# Point mutations in a minibinder against a DUF550 domain-containing protein

The target is a DUF550 domain-containing protein from Enterobacterales.

Target sequence: MWNAWTASRDAMLQGGQPVSNRDELPEEKGASLQLRNLIRRRHAEWSDATFGNVGPVGPLKHLSKEALEAAAEPDDLSEWADMQFLLWDAQRRAGISDGEITAAMEEKLKVNMARQWPEPKDGEPRLHIKADQQQEHK

Starting minibinder sequence: SKAEREARDYRLMLQILNIAEDIVDNPKSRESVLSKAETALSLAEQIANPQQRKLYITLTDSVAADGIQKVEKAAAQ

The predicted pose of the binder on its target:
């Protein structure tokens, strides 16, 4: 790991919200998860009532646009909330269960951890080093 | 103490969330929704942490409004 700290810690500090890495009481952890799941269910209900029976492609294209808006205003929590809702809705409309995405995320994390990554350039997408291209420098 | 207030706050939050879920899943009548919302609001007002108090008051109001709308839509046939 050539960059030791996590981007999410820096983004949360920059956005004014602390990244929680303290131990939580079981009740605190349970309430936070229960609230998140309730909001997710209410959003799904609203999305079905508002947009009807549509597939995941619309929400995914909207998410792509929203991500660029959030990159322009990373301190704006409303942009982050919009991205989370769009991703949840696209996943649901694609018929992907939480178990399925969790397994896919673990496998992808394993793959990404085995790759080589150049020194990050702040503000630019991160690209891994391909095996047939010796990265000598930047 | 701070630890006692935090533990009490989290118990209140769990109670409120159980009521909110019942309204979302089972909004039987306008009267039932308003009665449950009143209970949840009374609990939310007891939350000591002001940011959490505001969040749970806002949640309760929103969930109740949605529940009433569901009941009224169902009655309108």
């Amino acid at each position: 790991m050539w960059n030791a700290w996590t981007a999410s810690r820096d983004a949360m500090l920059q956005g004014g919200q602390p990244v929680s890495n303290r131990d939580e009481l079981p009740e605190e952890k349970g309430a936070s998860l229960q609230l998140r799941n309730l909001i997710r269910r209410r959003h799904a209900e609203w999305s079905d009532a508002t947009f009807g029976n549509v597939g995941p492609v619309g929400p995914l294209k909207h998410l792509s646009k929203e991500a660029l808006e959030a990159a322009a205003e990373p301190d704006d929590l409303s942009e982050w909330a919009d991205m989370q809702f769009l991703l949840w809705d696209a996943q649901r409309r694609a018929g992907i269960s939480d178990g399925e995405i969790t397994a896919a995320m673990e496998e992808k994390l394993k793959v990404n951890m085995a790759r080589q990554w150049p020194e990050p350039k702040d503000g630019e997408p991160r690209l891994h080093i391909k095996a047939d291209q010796q990265q000598e420098h930047k | 103490s701070k630890a006692e207030r935090e533990a009490r706050d989290y118990r209140l939050m769990l109670q409120i969330l159980n009521i909110a879920e019942d309204i979302v899943d089972n909004p039987k009548s306008r009267e039932s929704v308003l009665s449950k919302a009143e209970t949840a609001l009374s609990l939310a007002e007891q939350i000591a942490n002001p940011q959490q108090r505001k969040l749970y008051i806002t949640l309760t109001d929103s969930v109740a409004a949605d529940g009433i709308q569901k009941v009224e839509k169902a009655a309108a046939q």

All structures and binding outcomes here are in silico predictions, with outcomes taken from how a model rated the interface.

## 1. D25E and V63G

This mutant scored far below the starting design. In that design, binder Asp25 on helix 1 formed a salt bridge with target Arg41, and binder Val63 on helix 3 rested against target Arg42. The mutant could not be placed reliably, so its contacts are unknown. Glycine removes a side chain and tends to weaken helices, while glutamate moves the charge farther out, and either could have been responsible.

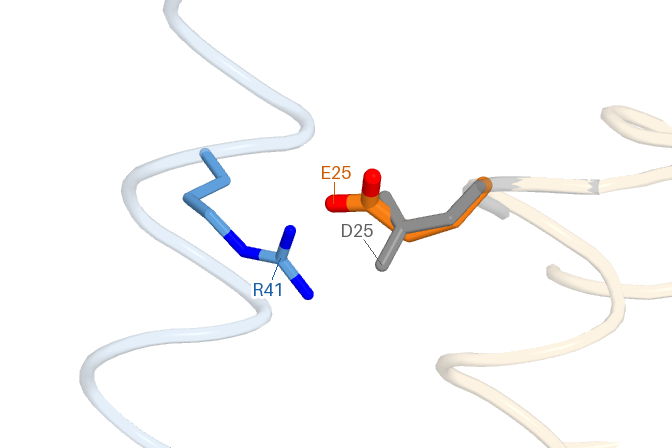
D25E near target Arg41, with the mutant laid onto the earlier pose, the old side chain in gray, the new one in orange and the target in blue. These views use one predicted model apiece and draw its polar contacts as dashes; the discussion ignores those that don't recur across predictions.

## 2. D66Y

With D66Y, predicted binding fell sharply relative to the starting design. Binder Asp66, on helix 3, had made a salt bridge with target Arg42, and the tyrosine version gave no dependable pose. A bulky neutral ring cannot replace that charge pair, which suggests that the arginine needs an acidic partner here.

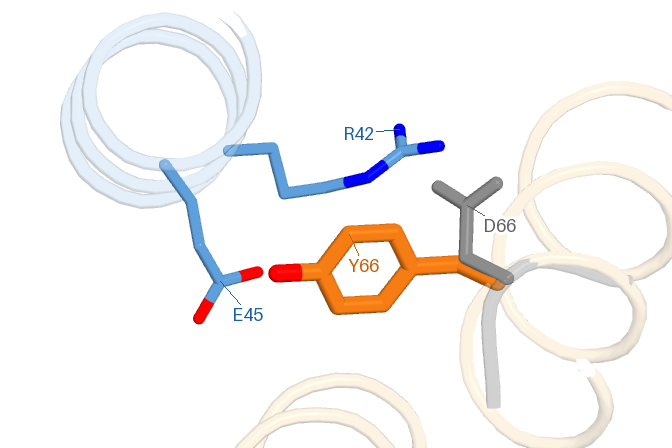
D66Y superimposed on the earlier pose, beside target Arg42 and Glu45.

## 3. D66E

D66E improved predicted binding, and this mutant became the current lead. Binder Glu66 kept the salt bridge with target Arg42, perhaps with better geometry thanks to its extra methylene. The other changes do not explain the gain: binder Ser62 lost its hydrogen bond to the same arginine, and binder Asp25 came close to the like-charged target Glu45.

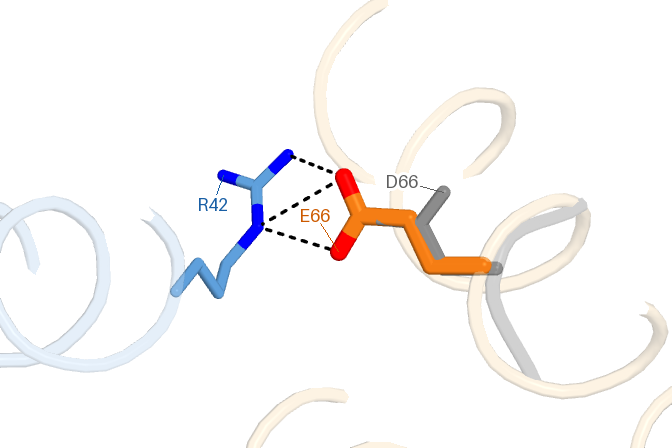
D66E shown with target Arg42.

## 4. V63D

Predicted binding was greatly reduced by V63D, so the current lead stayed. Binder Val63 had offered a small nonpolar surface to target Arg42, and the aspartate mutant had no trustworthy placement. An acid next to an arginine can look attractive, but arginine also has a hydrocarbon stem. Covering that stem with a charged group was probably costly, particularly so near binder Glu66.

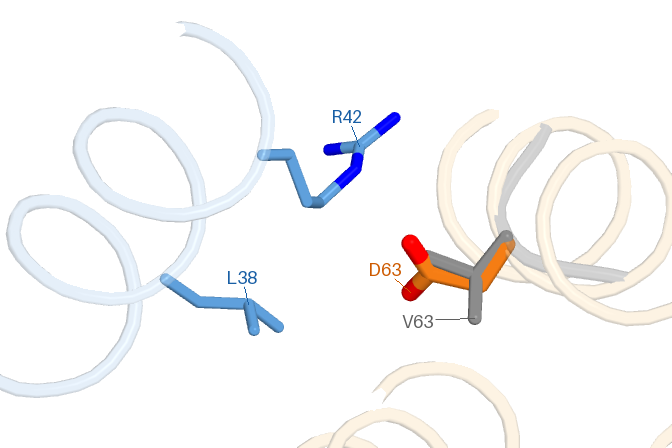
V63D overlaid on the earlier pose, with target Leu38 and Arg42.

## 5. Y10F and E66I

The pair scored well below the current lead. Binder Tyr10, on helix 1, had lain against target Leu25, Glu27 and Glu28 and hydrogen-bonded to the last of these, while binder Glu66 had paired with target Arg42. The mutations removed both the hydroxyl and the charge, and no reliable complex emerged. The earlier D66Y result makes the lost charge a reasonable suspect, although the two effects were not separated.

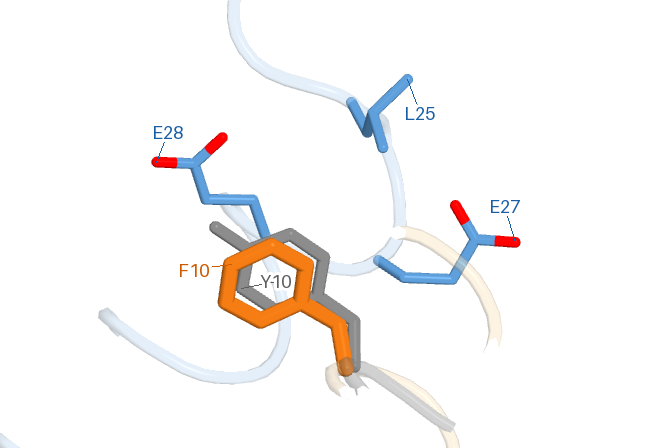
Y10F placed on the earlier pose, near target Leu25, Glu27 and Glu28.

## 6. N18F

N18F left predicted binding essentially unchanged and was not kept. Binder Asn18, on helix 1, had hydrogen-bonded to target Gln34, whereas the phenylalanine only grazed it. Elsewhere, binder Tyr56 came into contact with target Leu35. Either the hydrogen bond was worth little or the new contact made up for it.

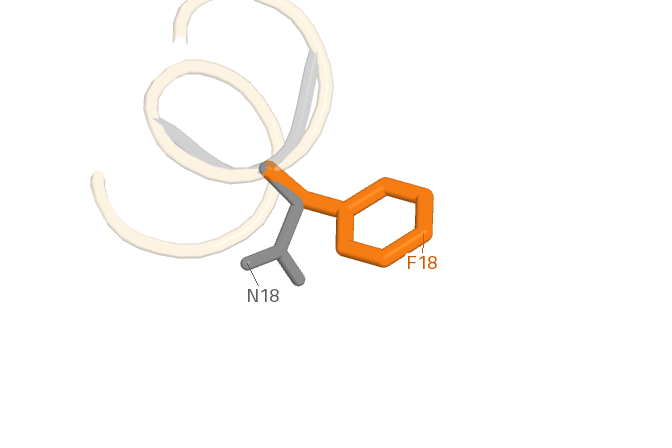
N18F with the old binder laid onto the new pose and no target residue close enough to be drawn.

## 7. L17M and D25E

Together these mutations reduced predicted binding by a wide margin, and both were dropped. Binder Leu17, on helix 1, had nestled against target Ala31, Gln34 and Leu35. In a shifted pose, the methionine kept Gln34 and Leu35 but traded Ala31 for Leu38. Binder Glu25 still formed a salt bridge with target Arg41.

A flexible methionine may fit this patch less snugly than a branched leucine. However, D25E had now appeared in two poor mutants without being tested alone, so it could not be cleared.

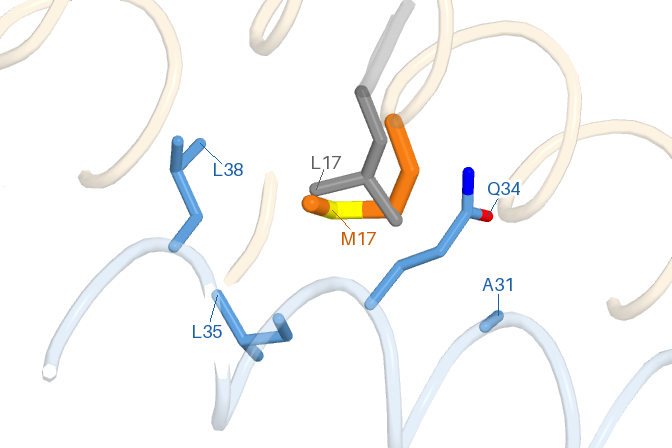
L17M among target Ala31, Gln34, Leu35 and Leu38.

## 8. A7V and E66D

This mutant scored about level with the current lead, which was retained. Binder Ala7, on helix 1, had just brushed target Leu25, and valine made only faint contact with target Leu25 and Glu27. Binder Asp66 preserved the salt bridge with target Arg42.

As the pose moved, binder Arg11 paired with target Glu27 and binder Ser62 regained its hydrogen bond to target Arg42, while binder Glu21 and Val24 left target Leu38. Since aspartate had scored below glutamate at position 66, A7V may have offset the reversion.

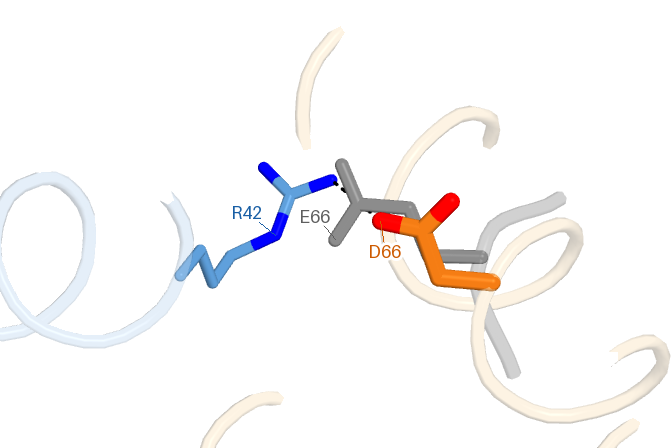
E66D next to target Arg42.

## 9. K2S and A7L

Predicted binding improved with K2S and A7L, and both were carried into the current lead. Neither lysine nor serine at binder position 2 had a lasting contact with the target. Binder Leu7 reached farther than the alanine had and settled against target Glu27, and in the shifted pose binder Arg11 formed a salt bridge with that glutamate. The contacts point to A7L as the likelier contributor, though no mutant isolated it.

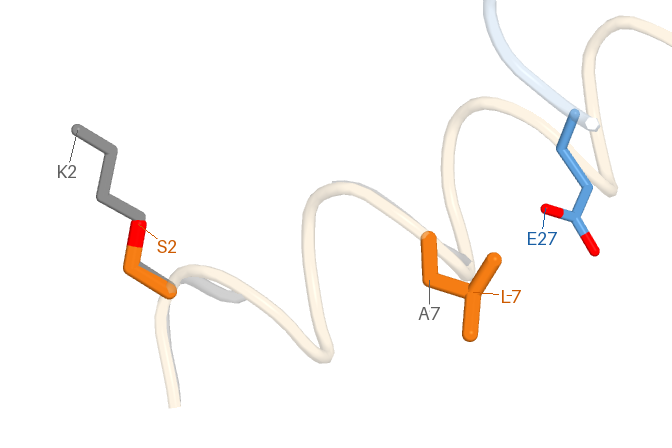
A7L and K2S with target Glu27, the old binder laid onto the new pose.

## 10. E6D and L17T

The mutant scored below the current lead and was set aside. Binder position 6 stayed clear of the target with either acid. At binder position 17, threonine kept the contact with target Gln34 but lost those leucine had made with target Ala31 and Leu35. Binder Leu55 and Tyr56 moved against target Leu35 without rescuing the result. A short, polar side chain probably covers this hydrophobic patch poorly, although E6D could also have weakened the helix.

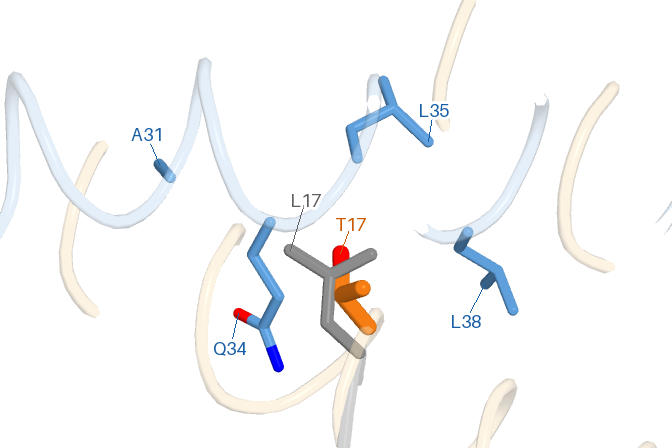
L17T facing target Ala31, Gln34, Leu35 and Leu38.

## 11. Y10E and V24F

This combination scored above the current lead and replaced it. Binder Val24, on helix 1, had touched target Leu38 and Arg42, and phenylalanine extended that coverage to target Arg41 and Glu45. A broad ring plausibly suits the hydrocarbon portions of these long side chains. Binder Glu10 gave up the tyrosine's contacts with target Leu25, Glu27 and Glu28, instead lying against target Ala31 and hydrogen-bonding to its backbone.

The pose shifted too. Binder Leu7, Arg11 and Leu14 all let go of target Glu27, while binder Met13 met target Ala31 and binder Leu55 and Tyr56 met target Leu35. The interface thus became more concentrated on the target helix, with the credit not assignable to either mutation alone.

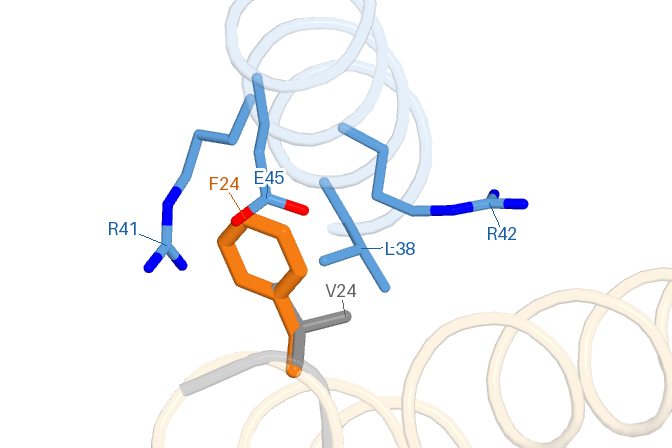
V24F against target Leu38, Arg41, Arg42 and Glu45.

## 12. F24K

F24K caused a large drop in predicted binding and was discarded. Binder Phe24 had spanned target Leu38, Arg41, Arg42 and Glu45, but the lysine mutant could not be docked with any certainty. Lysine might in principle pair with the glutamate, yet it would also bring positive charge close to the arginines. As valine and phenylalanine had both been accommodated, this position appears to favor a nonpolar side chain.

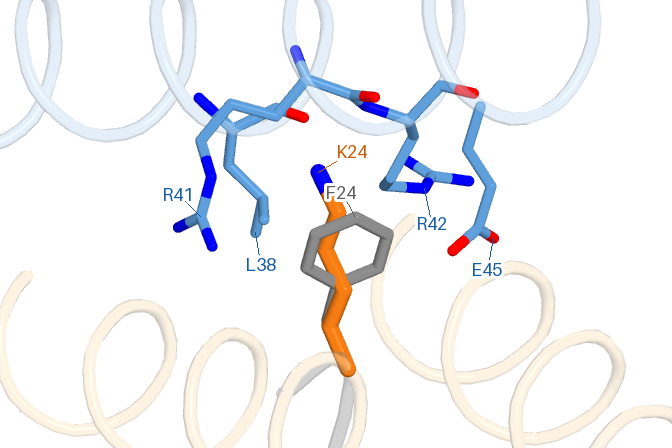
F24K laid onto the earlier pose, with target Leu38, Arg41, Arg42 and Glu45.

## 13. L17W and L59I

These mutations put the design far below the current lead. Binder Trp17 lost the leucine's contacts with target Ala31 and Leu35, leaning instead on target Gln34 and Leu38 and hydrogen-bonding to the Gln34 backbone. On helix 3, binder Ile59 retained the leucine's contact with target Leu35 and added target Ile39.

In the altered pose, binder Asn18 and Glu21 lost their hydrogen bonds to target Gln34. Binder Glu21 paired with target Arg41, and binder Leu34 met target Trp5. The indole may have been too large for its site, though L59I could share the blame.

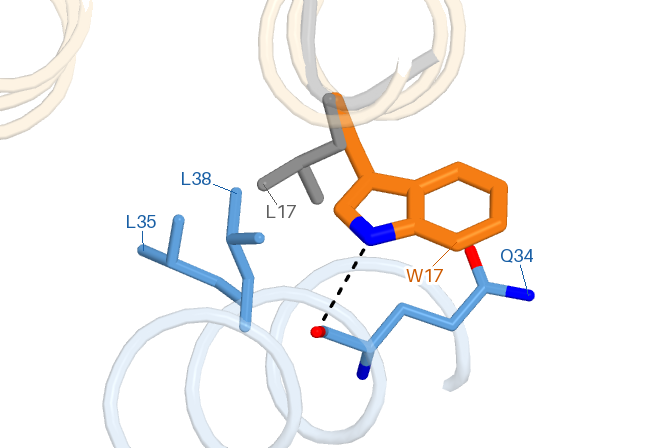
L17W with target Gln34, Leu35 and Leu38, the old binder overlaid on the new pose.

## 14. L55W and E66W

Predicted binding was much reduced, and neither tryptophan was kept. Binder Trp55, on helix 3, touched target Leu35 as the leucine had, but binder Tyr56 lost that contact as the pose changed. Binder Trp66 lay against target Glu45, and the salt bridge to target Arg42 was gone. A restored hydrogen bond from binder Ser62 to that arginine was evidently insufficient. The result again fits a need for an acid at position 66, with the cost of L55W unresolved.

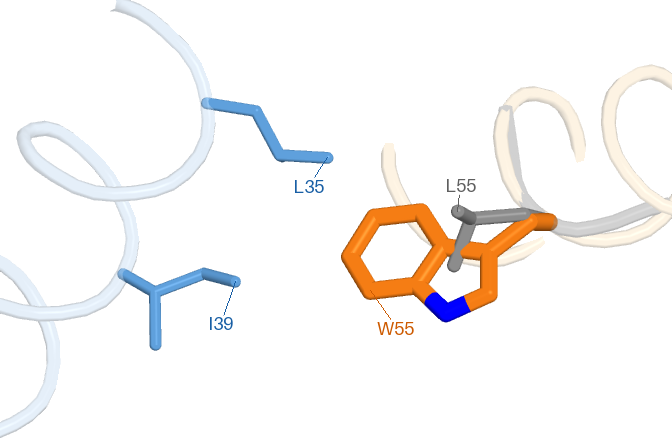
L55W near target Leu35 and Ile39, the old binder superimposed on the new pose.

## 15. Y56F and L59Y

The current lead remained far ahead of this mutant in predicted binding. Binder Phe56 contacted target Leu35 just as the tyrosine had, while binder Tyr59 kept the leucine's contact with Leu35 and also reached target Leu38. The pose moved, and binder Glu21 abandoned target Gln34 and Leu38 for a salt bridge with target Arg41, much as in mutant 13. The larger residue at position 59 may have pushed the binder out of register, though it was not tested alone.

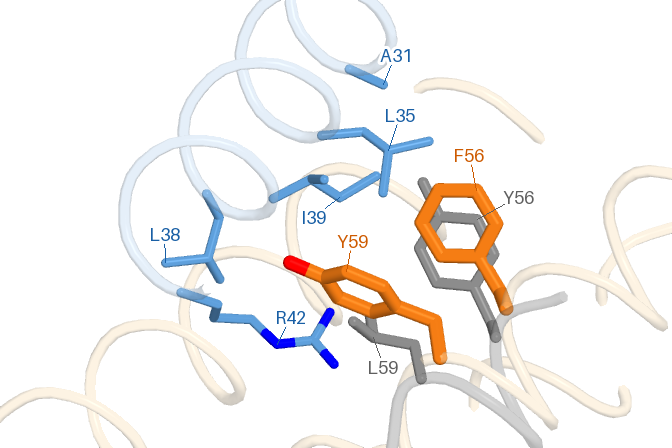
L59Y and Y56F with target Ala31, Leu35, Leu38, Ile39 and Arg42.

## 16. E10M and L55I

E10M with L55I reduced predicted binding, leaving the current lead in place. In a shifted pose, binder Met10 lay against target Glu27 and Glu28, without the glutamate's contact and backbone hydrogen bond at target Ala31. Binder Ile55 only skimmed target Leu35, which the leucine had met more fully. Both mutations loosened contacts with the target helix, so either might account for the decline.

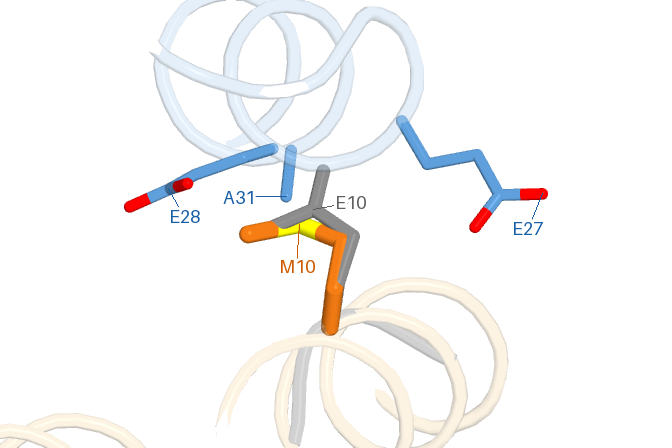
E10M with target Glu27, Glu28 and Ala31, the old binder laid onto the new pose.

## 17. A20L

Predicted binding was about the same with A20L, and the mutation was not adopted. Both alanine and leucine at this position on binder helix 1 made only glancing contact with target Leu38. The pose shifted, separating binder Glu21 from target Leu38 and binder Leu55 and Tyr56 from target Leu35. The contacts do not explain why those losses cost so little.

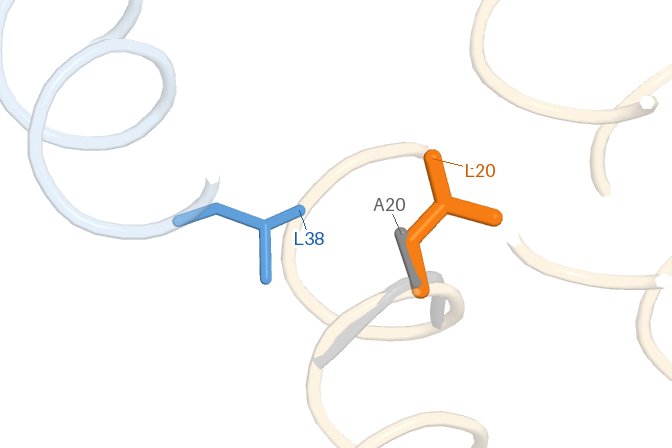
A20L beside target Leu38, the old binder overlaid on the new pose.

## What the predictions favor

The best design was mutant 11, carrying K2S, A7L, Y10E, V24F and D66E. It scored far above the starting design and had a confidently predicted interface.

Final minibinder sequence: SSAERELRDERLMLQILNIAEDIFDNPKSRESVLSKAETALSLAEQIANPQQRKLYITLTDSVAAEGIQKVEKAAAQ

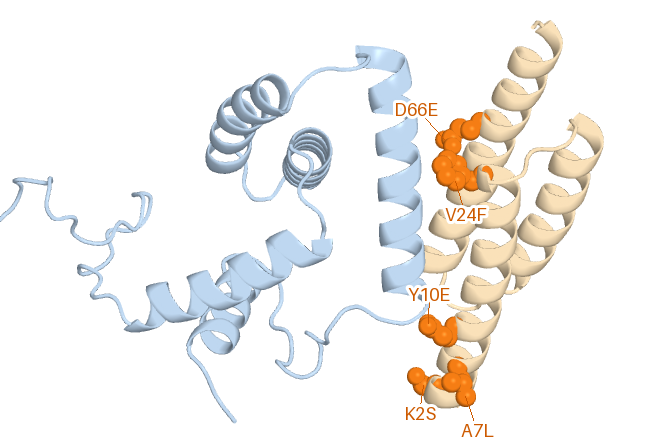
The final complex, with the target in pale blue, the binder in pale orange and side chains that differ from the start as orange spheres.

The predictions favor binder helices 1 and 3 gripping the target's helical face from Ala31 to Glu45. At the charged end, target Arg42 is best served by an acid at binder position 66, preferably glutamate, with nonpolar support from Phe24 and Val63. Binder Asp25 and Lys70 add salt bridges to target Arg41 and Glu45, respectively.

At the other end, binder Leu17 covers target Ala31, Gln34 and Leu35, and every mutant that replaced it scored lower, though each carried a second mutation. Binder Glu10, Met13 and Leu14 surround target Ala31, while binder Leu55, Tyr56 and Leu59 meet target Leu35. Binder Glu21 and Asn18 hydrogen-bond to target Gln34, with the asparagine apparently replaceable.

The clearest things to avoid are a neutral, bulky residue at binder position 66, lysine at 24 and aspartate at 63. Paired mutations also caution against large aromatics at 17 and 59 and against lengthening Asp25, while extra bulk at 18 or 20 brought no predicted benefit.